The target was a cyclophilin-like domain-containing protein from Bacteroidota, possibly a single domain of it: MKLLILSMLWMTFGNSETMMKNISSMEQTVLIKGKIKVGEENFPVVYYDNPTSRSLVAQMPFTVTLEDYAGIEKIFYPPQSLNKDDAPEGAEPQIGDLMYYAPWGDVAIFYKNFRFASGLIPLGKVEHLEILMSAVKANAFRATFETE

The starting binder was an antibody Fv: VH: DVQLQESGPSLVKPSQTLSLTCSVTGDSVSSRRWSWIRKFPGNRLEYMGFVTTDGKTYYNPSLKSRISITRDTSKNQYYLDLNSVTTEDTATYYCANGPLDYWGQGTLVTVSA VL: DIVLTQSPATLSVTPGNSVSLSCRASQSVDYALHWYQQKSHESPRLLIKYADELHSGIPSRFSGSGSGTDFTLSINSVETEDFGMYFCQQDKSLPVTFGGGTKLEIK

Structure prediction before any mutation:
């Protein structure tokens, strides 16, 4: 009840964009659903409605190789750099989060929680990340990103 | 266990291309990103660049497009080419993985007339 | 480029004493600050990752602290094998950069 009211107030006020930049991805509005295709399997993803996510979705479908980085995330470079307009200062990754890391220009899927990093921009969330991780055992794997 | 070993000439003349090989064992060169780092006399370390699993590259702007990093999956190796070297390129060159937690032993390259 | 400034340049210590090494970044690197040891004729060895996470196989006498722009590597009860060079490194932003190093030597 209290969290719902706070979210609605922030969404309805005209200067809410600055305040929303400091809020975690939990309060992001869903733009669309998509999927990550690995071989013949599909893994659902929810994408948030922000300029960065929209610029990624606009490039779909695309195929990339995801590779492990430091034992906490799988990363790739999108075909074209993403839009950083209205980006929050940063974010604190949770398991399943899909985020753009502006300083490097890569997109990450986190499979471990990580501390706040400035320049992280929430894009969406992989639903049931554990299923994707159990299906991909290699350090690197190819995947196709597409809309539903 | 990933292991990295640099190889190549120890002496290069100015204006030539410095070419080094990193041999990778314990993993496929195509399954990770790989880096080159160099250490100058006086203990200054410089990150040179990386190649990704997709073959995309990043090069430190300080190298002014003189650098090329490539790989050969059939030999399980990746390479450094540094064009138009000067005595300022004298350094110990290291290969390493992306997060820099696996390093080769290093190879000293001297650039001298 | 993010500049990392290490101090002191040289630190002389008697084995058994504890020391702290400083690394300061020219702008915030959040927690993306790592510490390496390099002994003569060896490659760099990762000690601490992400400011305070001890790397696998590193003795617990090593520890790290800090965030943003100010970081510390601590060695409790220095042992003779600990003498050598220590470097900090950031990967918050490209290019990846290293500090100038602190030489830890026997007093």
């Amino acid at each position: 009840m209290k969290l719902l009211i706070l979210s609605m107030l922030w969404m309805t006020f005209g200067n809410s964009e600055t305040m929303m930049k400091n809020i975690s991805s939990m309060e992001q509005t869903v733009l669309i659903k998509g999927k990550i295709k690995v071989g013949e399997e599909n893994f659902p993803v929810v994408y948030y409605d922000n300029p960065t996510s929209r610029s990624l979705v606009a490039q779909m479908p695309f195929t990339v190789t995801l590779e492990d980085y430091a034992g906490i995330e799988k990363i790739f470079y999108p075909p074209q750099s993403l839009n950083k307009d209205d980006a929050p200062e940063g974010a604190e990754p949770q398991i399943g989060d899909l985020m753009y890391y502006a300083p490097w220009g890569d997109v990450a899927i986190f499979y471990k929680n990580f501390r706040f990093a400035s320049g992280l921009i929430p894009l969406g969330k992989v639903e049931h990340l554990e299923i994707l991780m159990s299906a991909v055992k290699a350090n690197a794997f190819r995947a196709t990103f597409e809309t539903e | 266990d990933v292991q990295l070993q640099e190889s190549g000439p120890s002496l290069v003349k100015p204006s030539q291309t410095l070419s080094l090989t990193c041999s990778v064992t314990g993993d496929s060169v195509s399954s990770r990103r790989w880096s080159w780092i160099r250490k100058f006399p006086g203990n200054r370390l410089e990150y040179m660049g990386f190649v990704t699993t997709d073959g995309k590259t990043y090069y430190n702007p300080s190298l002014k497009s003189r650098i090329s990093i490539t790989r050969d999956t059939s030999k399980n190796q990746y390479y450094l080419d540094l064009n138009s070297v000067t005595t300022e390129d004298t350094a110990t060159y290291y290969c390493a993985n992306g997060p820099l937690d696996y390093w080769g032993q290093g190879t000293l390259v001297t650039v001298s007339a | 480029d993010i500049v990392l400034t290490q101090s002191p340049a040289t630190l002389s210590v008697t084995p058994g004493n504890s020391v702290s090494l400083s690394c300061r970044a020219s702008q915030s690197v959040d927690y993306a600050l790592h510490w390496y040891q390099q002994k003569s004729h060896e490659s760099p060895r990762l000690l601490i990752k992400y400011a305070d996470e001890l790397h696998s196989g590193i003795p617990s006498r090593f520890s790290g602290s800090g965030s943003g722009t100010d970081f510390t590597l601590s060695i409790n009860s220095v042992e003779t094998e600990d003498f050598g060079m220590y470097f900090c490194q950031q990967d918050k932003s490209l290019p990846v950069t290293f500090g100038g190093g602190t030489k830890l030597e026997i007093k």

Binder residues are marked HC (heavy chain) or LC (light chain) and numbered sequentially along each chain; unmarked residues belong to the target. The heavy chain covered the strand bearing Thr65, Glu67 and Tyr69, along with Tyr77, Asn139 and Arg142. The light chain mainly met the loops carrying Trp104 and Phe114 through Ser118. All structures and outcomes here were computed predictions, not measurements.

The first step was HC R33H. The arginine had formed a salt bridge with Glu67 and a hydrogen bond to Tyr77. The swap was expected to enhance affinity, and this design became the baseline. The histidine hydrogen-bonded to both residues and packed against Glu67, Ile75 and Tyr77, suggesting that a compact polar ring suited this patch better than a long cation.

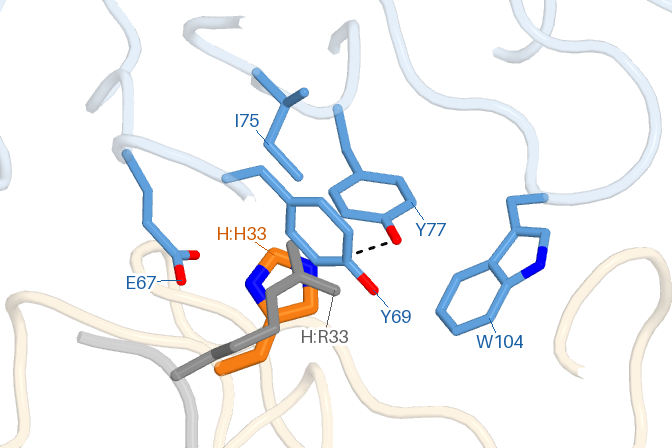
HC R33H is shown with the old side chain gray, the new one orange, and target Glu67, Ile75 and Tyr77 blue. Here and below, any dashes link polar atoms that lie close in one sampled model; the text goes by what most predictions agree on, which may be fewer bonds.

The next step paired HC S31H with LC K92S. The serine's backbone had bonded to Asn139, while the lysine had bonded to Tyr101 and Ser118. Predicted affinity hardly moved, and the baseline stood. The histidine added packing on Ala140, but LC Ser92 lost the bonds to Ser118, so gain and loss may have cancelled.

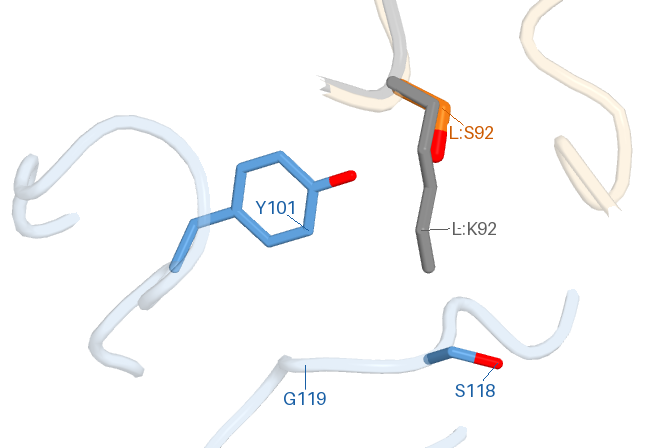
LC K92S is shown beside Tyr101 and Ser118.

LC Y50L/K92P replaced that same lysine and a tyrosine that had rested on Ala70 and Phe114 and made a backbone bond to Arg115. The modelled interaction became much weaker, and the antibody could not be placed reliably. Lost aromatic packing or proline's constraint on the backbone could have been responsible.

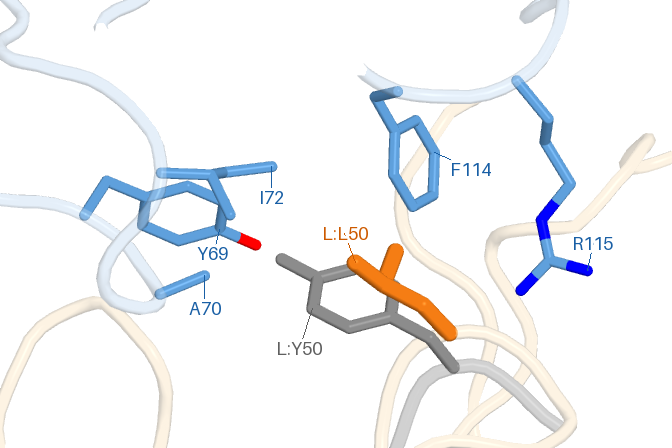
LC Y50L is shown with Ala70, Ile72, Phe114 and Arg115.

HC R32E/H33R/P99L came with LC A32M. The old heavy-chain residues had touched Asn139, the Glu67 patch and Tyr69, respectively, and the alanine had no steady partner. Expected affinity fell. HC Glu32 held no stable contact, and HC Arg33 regained its salt bridge but gave up the ring's packing. These losses probably outweighed the leucine's added contact with Ala70 and the methionine's glancing ones.

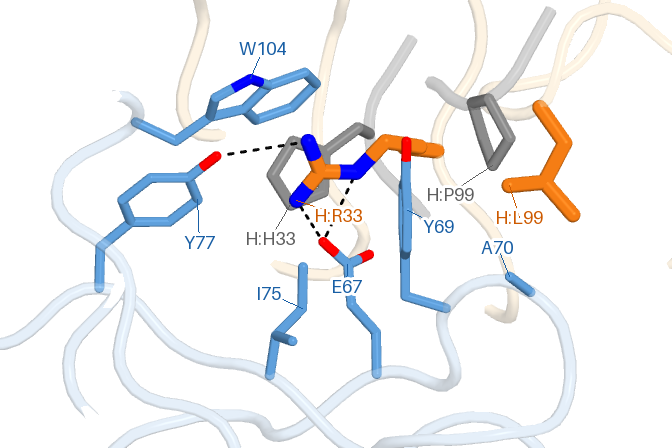
HC H33R/P99L is shown with Glu67, Tyr69, Ala70 and Tyr77.

HC P99L was then tried alone, replacing the CDR-H3 proline that lay against Tyr69. The modelled interaction stayed about as strong, and the swap was not kept. Leucine reached Ala70 as well, but that extra nonpolar contact apparently counted for little.

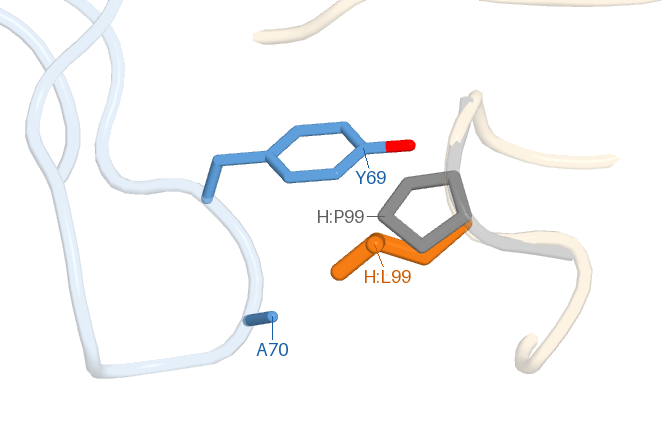
HC P99L is shown beside Tyr69 and Ala70.

Another step combined HC D27Y/R32G/G98K with LC D30T. HC Asp27 had grazed Asn139, HC Arg32 had packed on it, and HC Gly98 had brushed Tyr69. LC Asp30 had lain against Ala117 and hydrogen-bonded to Ser118. Predicted affinity dropped sharply, and no dependable binding geometry emerged. Disrupted bonds to Ser118 or crowding by the new lysine were possible causes.

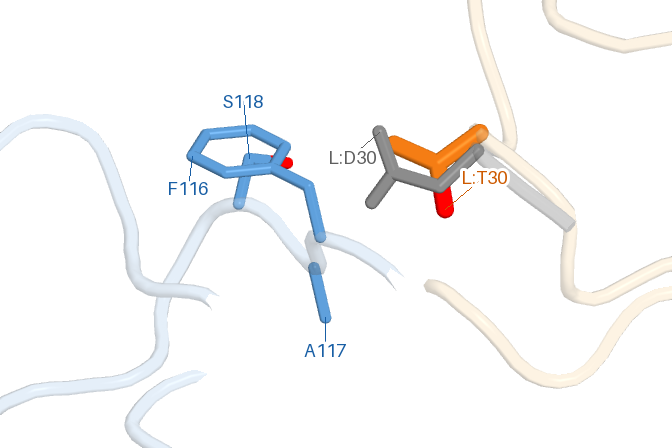
LC D30T, laid onto the earlier design's pose, is shown with Phe116, Ala117 and Ser118.

HC D54L changed a CDR-H2 aspartate that had hydrogen-bonded to Thr65 and formed a salt bridge with Arg142. The swap was expected to reduce affinity greatly. Leucine packed only on Val64. Though similar in shape, it offered neither charge nor side-chain hydrogen bonds, which this polar spot seemed to need.

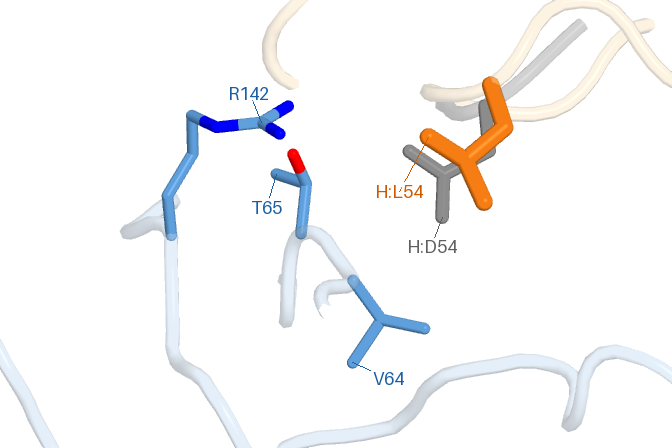
HC D54L is shown with Val64, Thr65 and Arg142.

HC S30T was joined with LC D91S. The serine had skimmed Thr65, and the aspartate had bonded through its backbone to Trp104. The modelled interaction grew stronger, and both swaps entered the baseline. The new residues made the same contacts, leaving the gain unexplained. One possibility was relief from a poorly satisfied charge, since the aspartate had lost a bond to Tyr69 in the first step.

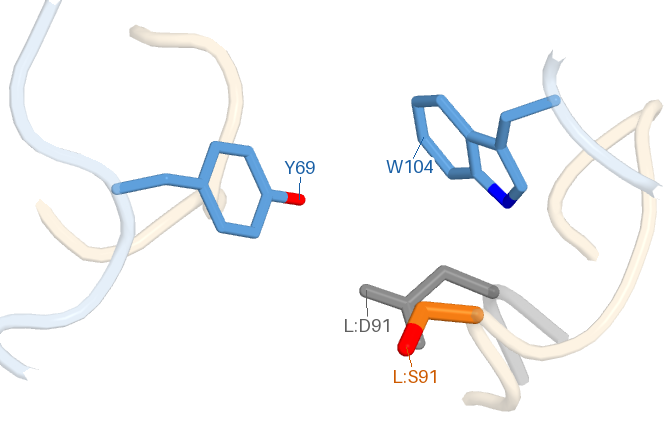
LC D91S is shown with Tyr69 and Trp104.

HC H33Y exchanged the histidine that packed on and hydrogen-bonded to Glu67 and Tyr77. Affinity was predicted to decline. Tyrosine kept the backbone bond to Glu67 and packed on Glu67, Ile75 and Tyr77, but the side-chain hydrogen bonds disappeared. A ring apparently needed well-placed polar atoms here.

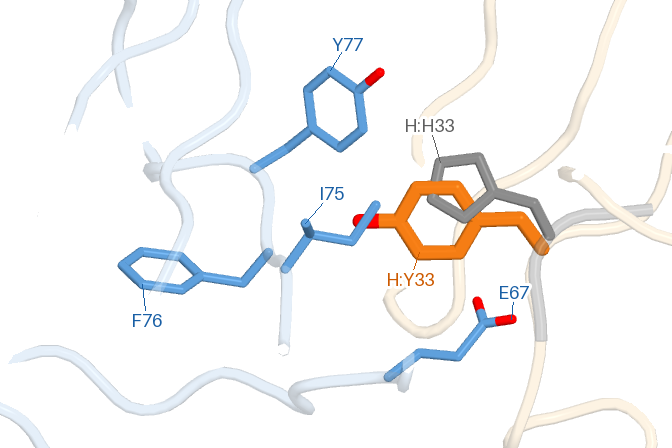
HC H33Y is shown with Glu67, Ile75 and Tyr77.

HC P99L returned alongside LC A32L/K49I/S93A. The proline had packed on Tyr69, and the alanine had lacked a steady contact. The framework lysine had just reached Ala70, and the serine had brushed Pro103 and Trp104. This set was expected to enhance affinity and became the baseline. HC Leu99 covered Tyr69 and Ala70, LC Leu32 packed on Phe114, and the other two stayed peripheral. Because HC P99L alone had been neutral, the hydrophobic contact with Phe114 was a plausible contributor, though no step isolated it.

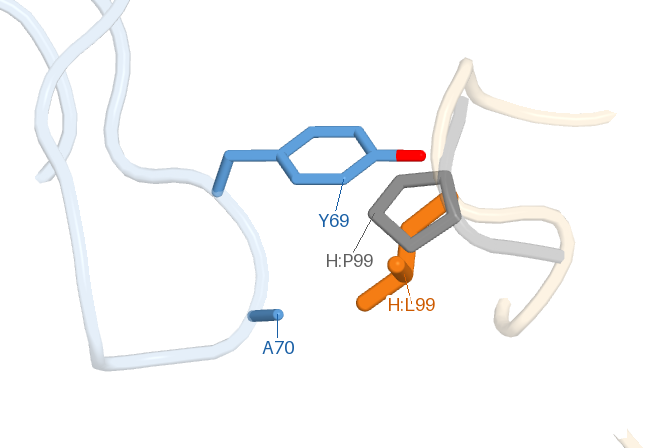
HC P99L is shown against Tyr69 and Ala70.

HC T53H altered a threonine that lay against Thr65 and Glu67 and bonded to the Thr65 backbone. The modelled interaction weakened greatly. Histidine preserved those contacts, but HC His33 lost its packing on Glu67 and HC Asp54 its packing on Val64. The larger side chain may have displaced its neighbours.

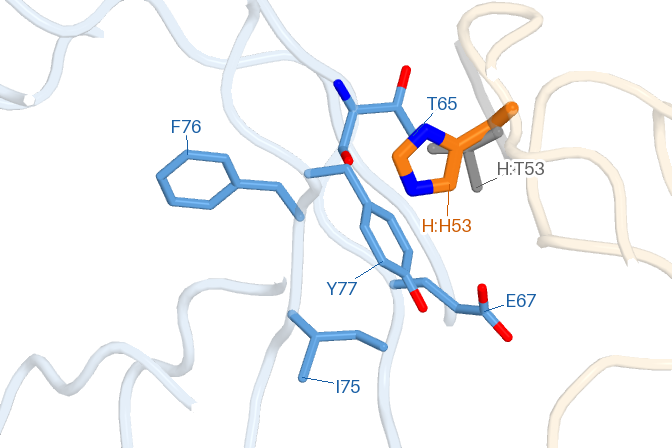
HC T53H is shown with Thr65, Glu67 and Tyr77.

In HC K56L, the outgoing lysine had leaned on Tyr77 and bonded to the Pro79 backbone. Expected affinity was essentially unchanged, so the baseline remained. Leucine only grazed Tyr77 and Pro78, implying that the lysine's contacts contributed little.

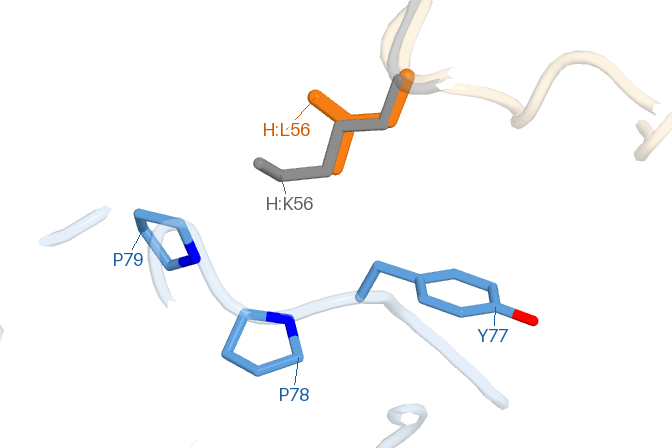
HC K56L is shown with Tyr77, Pro78 and Pro79.

HC D27W/T30V replaced CDR-H1 residues that had lightly touched Asn139 and Thr65, respectively. A large loss of affinity was predicted. Neither new residue engaged the target steadily, and HC Thr53 lost its bond to the Thr65 backbone, although nearby contacts were gained. These small shifts hardly explained the loss; the hydrophobic pair may have disturbed the loop.

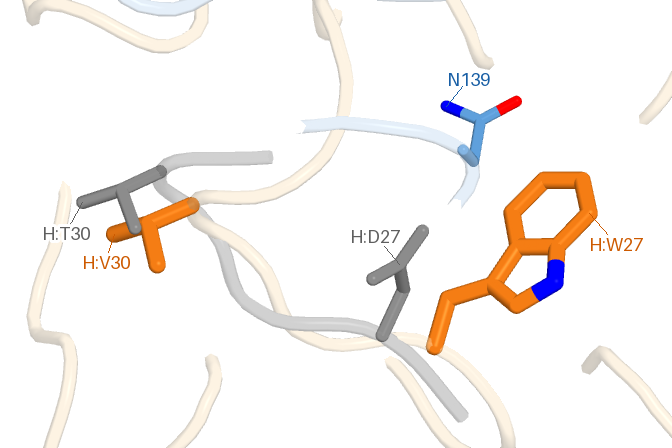
HC D27W/T30V is shown near Asn139.

HC D27T was combined with LC L32Y/K92S/L94F. The aspartate had skimmed Asn139, LC Leu32 had packed on Phe114, LC Lys92 had bonded to Tyr101 and Ser118, and LC Leu94 had rested on Trp104. The modelled interaction was far weaker. The tyrosine met Tyr101 and Ala117 instead of Phe114, the serine missed Ser118, and the phenylalanine stayed on Trp104. LC Asp30 also lost its packing on Ala117, perhaps crowded by the tyrosine.

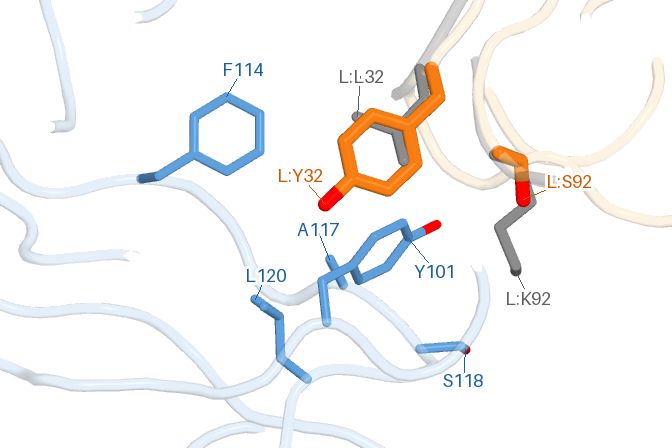
LC L32Y/K92S is shown with Tyr101, Phe114, Ala117 and Ser118.

HC R32G and LC Y31F changed an arginine now only brushing Glu67 and Asn139, and a tyrosine packed on Arg115. Together they were expected to reduce affinity. Phenylalanine retained the Arg115 contact, while HC Ser31 lost its backbone bond to Asn139, possibly because glycine loosened CDR-H1.

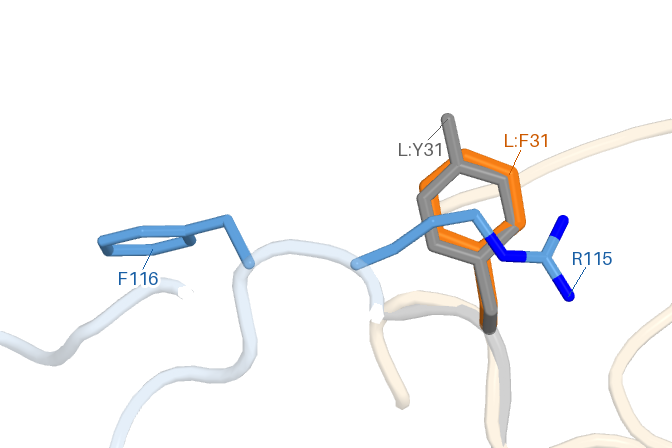
LC Y31F is shown beside Arg115 and Phe116.

HC D54G was paired with LC Y50V. The aspartate had engaged Val64, Thr65 and Arg142, and the tyrosine had spanned Ala70, Ile72 and Phe114. Computed affinity fell steeply. Glycine made no lasting contact, and valine kept only Phe114 and the backbone bond to Arg115. The lost carboxylate probably mattered, as with HC D54L, and reduced packing may have added to the cost.

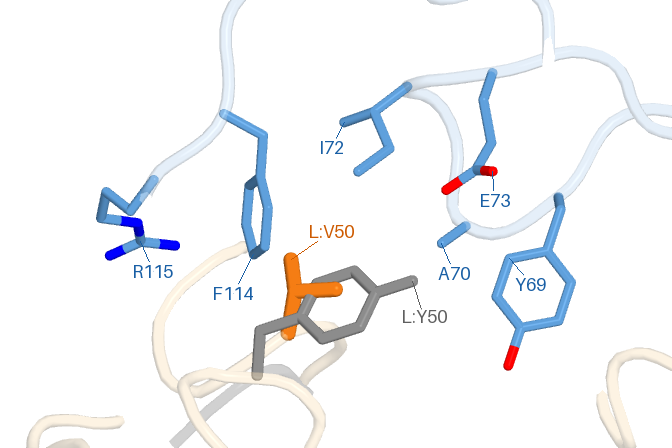
LC Y50V is shown with Ala70, Ile72, Phe114 and Arg115.

LC D30K reversed the charge of the aspartate that packed on Ala117 and bonded to the backbone and side chain of Ser118. The modelled interaction became much weaker, with no trustworthy placement of the antibody. Lysine's charged amine cannot accept hydrogen bonds, so it probably could not hold this loop as the carboxylate had.

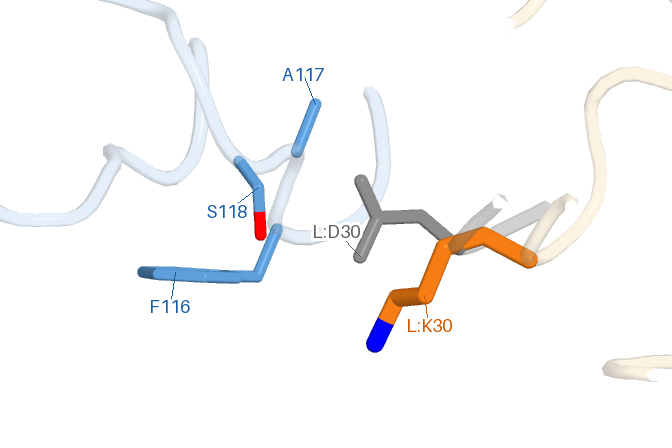
LC D30K is shown with Phe116, Ala117 and Ser118.

The best design carried HC S30T/R33H/P99L and LC A32L/K49I/D91S/S93A. Its interface was modelled with confidence, and it was predicted to bind far more strongly than the starting antibody.

Its sequence was: VH: DVQLQESGPSLVKPSQTLSLTCSVTGDSVTSRHWSWIRKFPGNRLEYMGFVTTDGKTYYNPSLKSRISITRDTSKNQYYLDLNSVTTEDTATYYCANGLLDYWGQGTLVTVSA VL: DIVLTQSPATLSVTPGNSVSLSCRASQSVDYLLHWYQQKSHESPRLLIIYADELHSGIPSRFSGSGSGTDFTLSINSVETEDFGMYFCQQSKALPVTFGGGTKLEIK

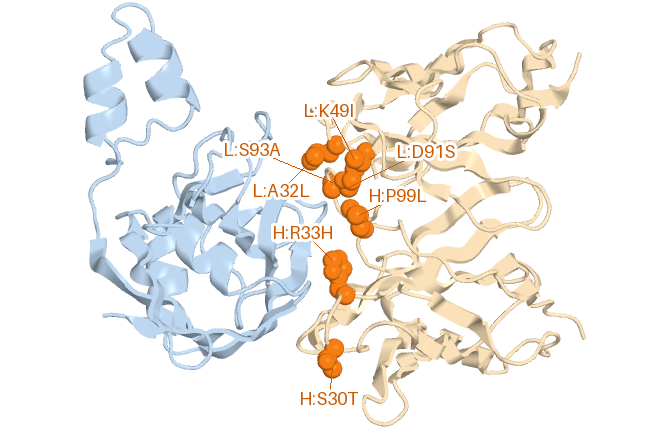
The final complex is shown with the target pale blue, the binder pale orange, and side chains differing from the start as orange spheres.

Overall, the predictions favoured aspartates at HC 54, facing Thr65 and Arg142, and at LC 30, facing Ser118. Near Glu67 they preferred histidine at HC 33, which combined packing with hydrogen bonds, over arginine or tyrosine, and a small threonine at HC 53. Less certainly, since the evidence came from combined swaps, they favoured tyrosine at LC 50 and leucine at LC 32 against Phe114, and serine at LC 91 beside Trp104. HC 56 and HC 99 tolerated leucine without clear benefit. The predictions argued against removing either anchoring carboxylate or adding bulk at HC 53. Every combination that replaced HC Asp27, HC Arg32 or LC Tyr50 also weakened the modelled interaction.